# A nanobody against Halyomorpha halys thioredoxin

Target, thioredoxin from Halyomorpha halys: MVMHDIAYGEQLVELVYSSWNKLICFYFCAIWAVPCELIDPYVDVFITLFPDVLFVRIYTHYTPHLVPQEVRRVPTFQFTYNLIRVGGFEGNSPRKLVDHLYQLSRDPFTPVVTTEY

Starting binder, a nanobody (VHH): EVQLVESGGGLVQPGGSLRLSCAASGRTSGVNFMGWYRQAPGKGRELVAGINTKTGSTGYADSVKGRFTISRDNAKNTLYLQMNSLRPEDTAVYYCAFHGYESSPYYFQFLAYWGQGTLVTVSS

The site combines a helical surface of the target (G9, E10, L12, V13, V16, Y17, S18, H65 and L66) with loop residues S19, W20, N21, N82, L83 and F109 and strand residue I84. The binder meets it with all three CDRs and part of its framework. Numbering runs sequentially along each chain and follows no antibody scheme. All structures and binding changes here are computed, and none is measured.

## CDR3 and the start of CDR2

Within the binder's CDR3, L111I leaves predicted affinity about the same. Leucine and isoleucine both only graze target Y17, so moving the side chain's branch point changes little. The starting sequence remains the working design.

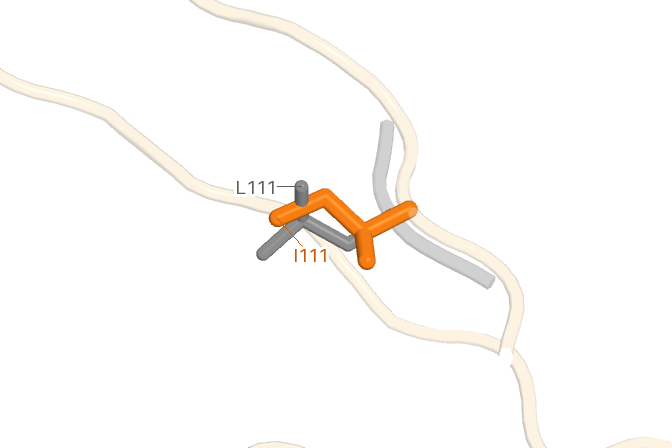
Binder L111I, with no target residue near enough to draw; close-ups show the old side chain in gray, the new in orange and any target residues in blue. The close-ups each come from a single predicted structure, whose polar contacts are dashed; the discussion ignores those that don't recur across predictions.

The F108Y variant's predicted affinity drops sharply. This CDR3 phenylalanine nestles among target G9, L12, V13, H65 and L66, and its backbone hydrogen-bonds to that of H65. With tyrosine, the binder cannot be placed reliably. The added hydroxyl may be too bulky or too polar for this largely nonpolar patch, and F108 stays.

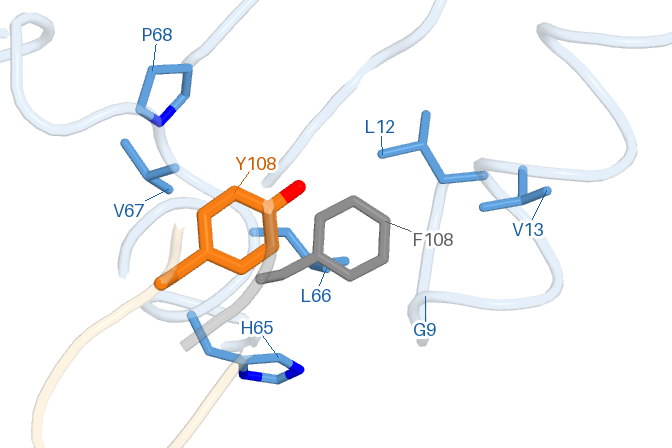
Binder F108Y beside target G9, L12, V13, H65, L66, V67 and P68.

Modelled affinity after L111V stands level with that of the working design. The smaller valine still brushes target Y17, suggesting that leucine's extra carbon contributes little. L111 is retained.

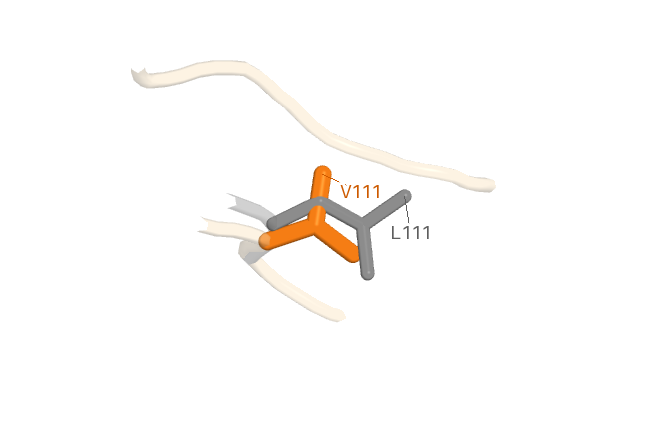
Binder L111V, with no target residue close enough to appear.

Bearing G50T in CDR2, the binder is predicted to bind far less strongly. Glycine lies at the edge of contact with target W20, while the threonine variant has no dependable binding orientation. A side chain here may crowd the tryptophan or disturb the binder's own structure, so glycine stays.

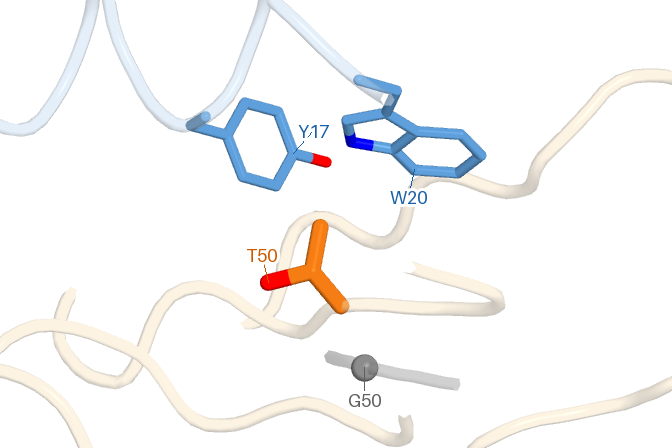
Binder G50T with target Y17 and W20.

The F108S variant's affinity is estimated to be much lower than that of the working design. Serine removes the ring that covers target G9, L12, V13, H65 and L66, and the modelled arrangement becomes uncertain. Together with tyrosine, this suggests a patch that needs a large, nonpolar side chain of closely fitting shape. F108 is kept.

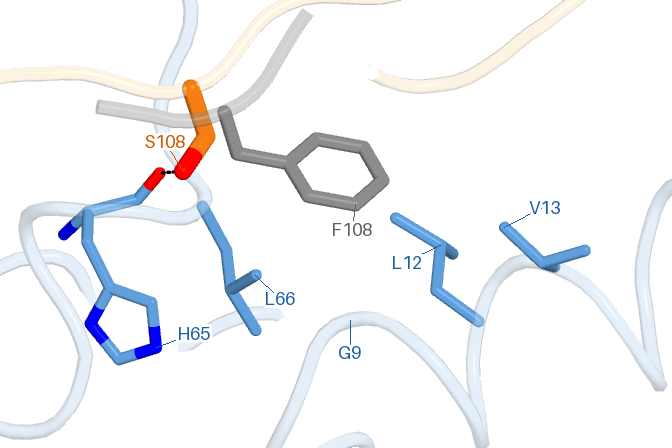
Binder F108S among target G9, L12, V13, H65 and L66.

## CDR3 along target V13 and Y17

The predicted effect of Y101H is that binding gets weaker. Tyrosine rests against target V13, whereas the smaller, more polar histidine holds no stable contact and the binder shifts. Binder Y106 now reaches target L66 and binder F108 reaches V16, but F108 leaves G9. The hydrogen bonds from binder N52 and G100 to target Y17 also disappear. Y101 appears to help position the binder, and it stays.

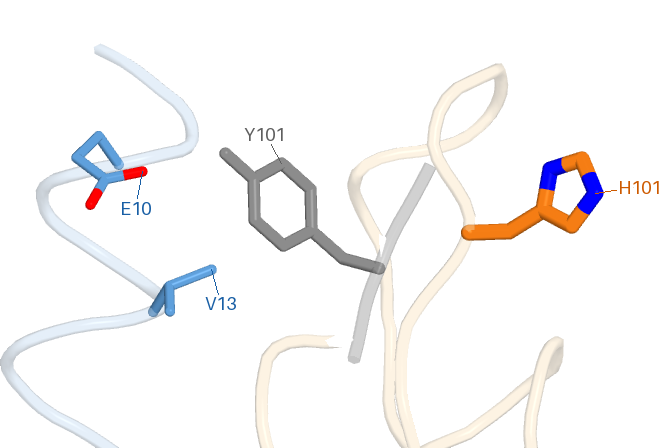
Binder Y101H near target E10 and V13.

At the same position, Y101F greatly decreases predicted affinity. Only the hydroxyl is removed, yet the model can no longer settle on a bound arrangement. Tyrosine's contact with target V13 does not explain this. A polar group may matter here, which would fit histidine's milder loss. The working design keeps Y101.

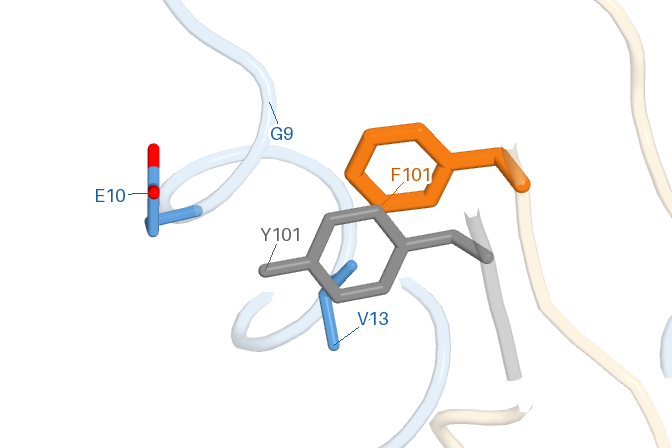
Binder Y101F near target G9, E10 and V13.

The F110L variant's computed affinity is roughly maintained. Phenylalanine spans target L12, V13, V16 and Y17, while leucine keeps only Y17. Binder framework residue Y37 also loses its hydrogen bond to the backbone of target N82. These losses cost surprisingly little, perhaps because leucine preserves the position's hydrophobic character. The substitution is not carried forward.

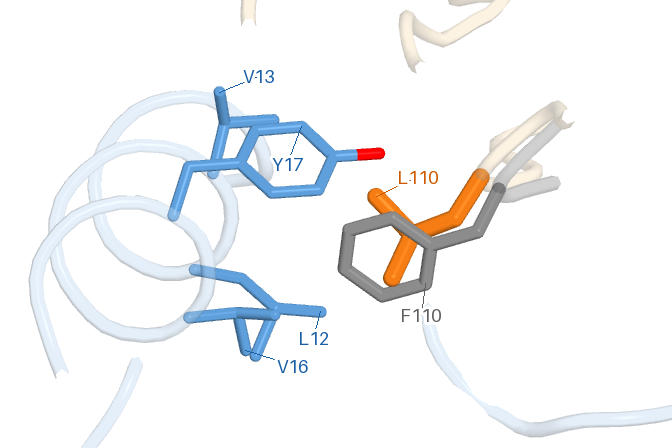
Binder F110L against target L12, V13, V16 and Y17.

Predicted affinity after L111Y stands about even with that of the working design. Leucine's marginal contact with target Y17 gives way to a tyrosine with no consistent partner on the target. Position 111 seems peripheral, and leucine remains.

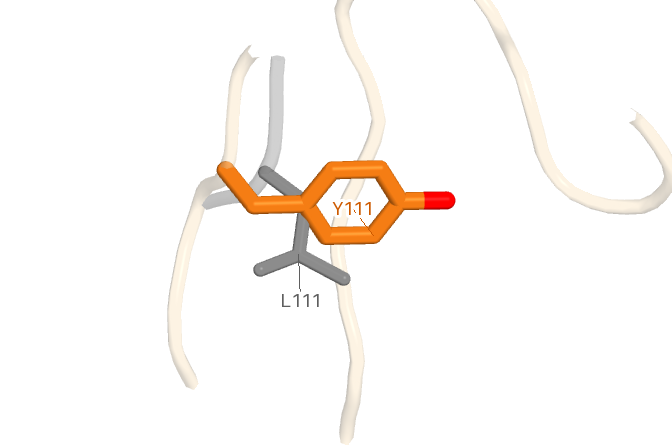
Binder L111Y, with no target residue within drawing range.

With F110R, the binder is expected to bind less strongly. Arginine only skims target Y17 and F26, giving up phenylalanine's close fit against L12, V13, V16 and Y17. A new contact between binder R45 and target I84 does not compensate. Since leucine is tolerated, the likely problem is a charge beside a hydrophobic surface. F110 stays.

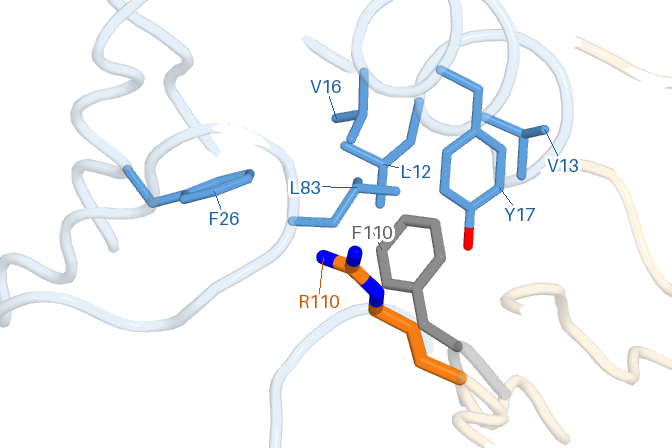
Binder F110R with target L12, V13, V16, Y17, F26 and L83.

## Around target Y17 and W20

The N32S variant's affinity is estimated to be close to that of the working design. In CDR1, serine lies against target Y17 as asparagine does, so either small polar residue seems adequate. The hydrogen bond from binder Y37 to target N82 is again lost without evident cost. N32 is retained.

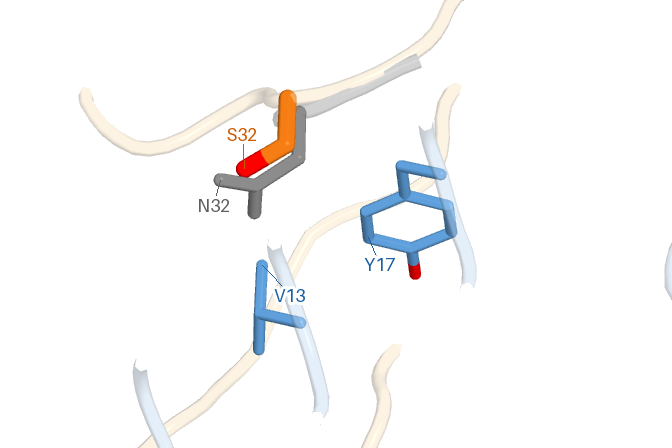
Binder N32S beside target V13 and Y17.

The predicted effect of H99F in CDR3 is that binding gets stronger. Both rings sit against target Y17 and L83, so the partners are unchanged. Phenylalanine probably suits these aromatic and aliphatic neighbors better, since it has no ring nitrogens needing hydrogen bonds when buried. The H99F variant becomes the working design.

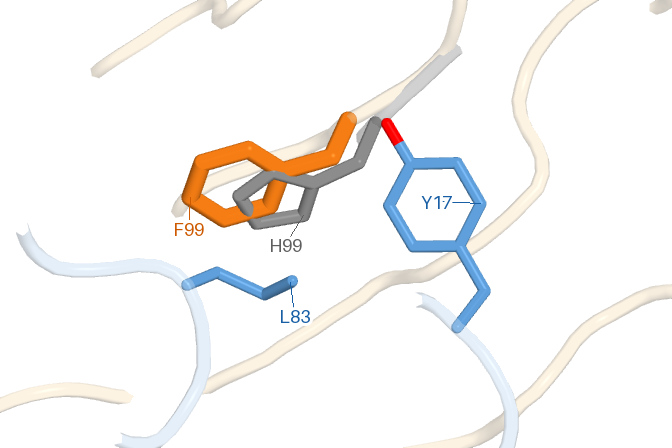
Binder H99F with target Y17 and L83.

On this background, N52I in CDR2 decreases predicted affinity. Asparagine hydrogen-bonds to the backbone of target Y17. Isoleucine's side chain cannot, and instead leans on target S18 and W20. The nonpolar contact apparently does not repay the lost bond, so N52 stays.

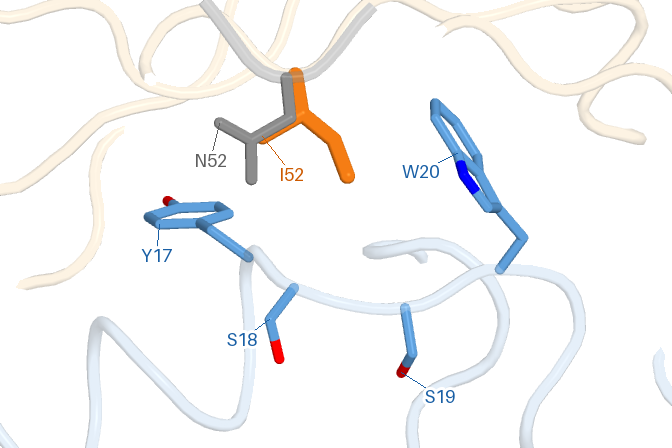
Binder N52I alongside target Y17, S18, S19 and W20.

The G50A variant's modelled affinity falls steeply. Glycine makes only glancing contact with target W20, yet adding a methyl group leaves the binder without a credible placement. As with threonine, the cause may be lack of room or a backbone that depends on glycine. G50 remains.

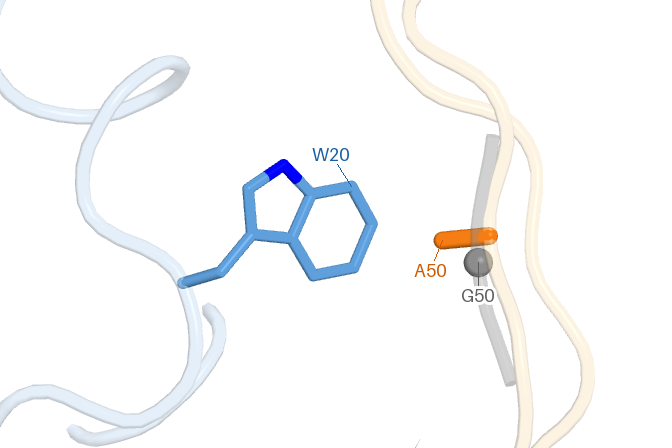
Binder G50A next to target W20.

Predicted affinity after F33R in CDR1 stands far above that of the working design. Arginine preserves phenylalanine's contacts with target Y17, W20 and L83 and adds hydrogen bonds to the backbone of Y17 and S19. Binder S57 also gains a hydrogen bond to target W20. Arginine's long stem can plausibly replace the ring while its charged tip reaches backbone carbonyls. F33R joins the working design.

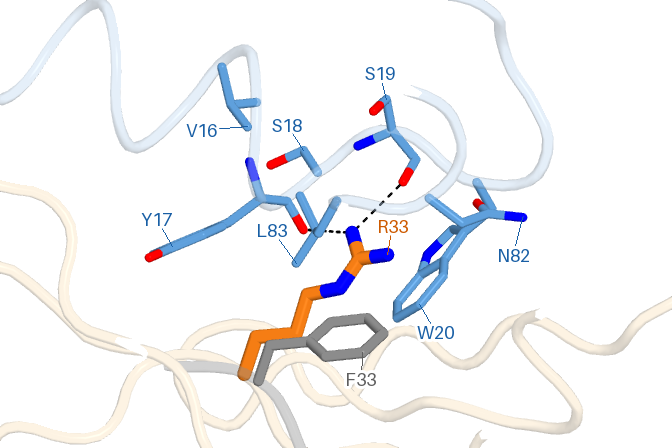
Binder F33R surrounded by target V16, Y17, S18, S19, W20, N82 and L83.

## What this target wants

The best design overall carries F33R and H99F. It has a confidently modelled interface and is predicted to bind far more strongly than the starting nanobody.

Final binder: EVQLVESGGGLVQPGGSLRLSCAASGRTSGVNRMGWYRQAPGKGRELVAGINTKTGSTGYADSVKGRFTISRDNAKNTLYLQMNSLRPEDTAVYYCAFFGYESSPYYFQFLAYWGQGTLVTVSS

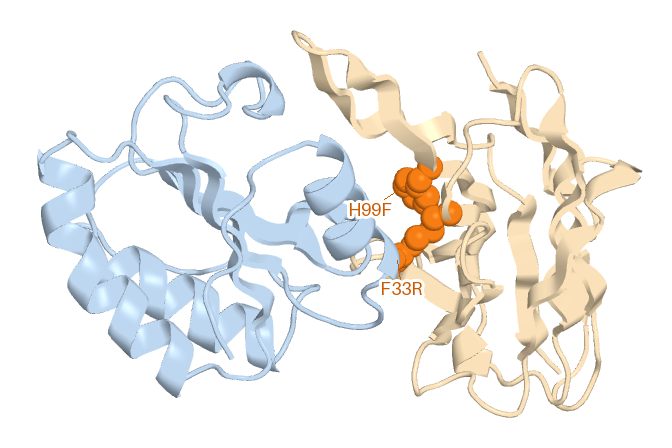
The whole final complex, with the target in pale blue, the binder in pale orange and the substituted side chains R33 and F99 as orange spheres.

Against the target's hydrophobic surfaces, the predictions favor nonpolar binder residues: phenylalanine at 108 over G9, L12, V13, H65 and L66, phenylalanine at 99 against Y17 and L83, and phenylalanine or leucine at 110. Near the backbone of target Y17 and S19, they favor hydrogen-bond donors, namely binder R33 and N52. They also favor keeping tyrosine at binder position 101, beside target V13, and glycine at 50, beside target W20.

Binder positions 32 and 111 tolerate the substitutions tried, without predicted gain. Framework residues Y37, E46, L47, Y60 and W114 also contact the target in the final model, but their preferences are untested.

The predictions argue against adding a side chain at binder position 50, a hydroxyl-bearing residue at 108, histidine or phenylalanine at 101, and isoleucine at 52. Arginine depends on its surroundings: it is disfavored at 110, on the helix's hydrophobic face, and favored at 33, where its tip finds hydrogen-bond partners.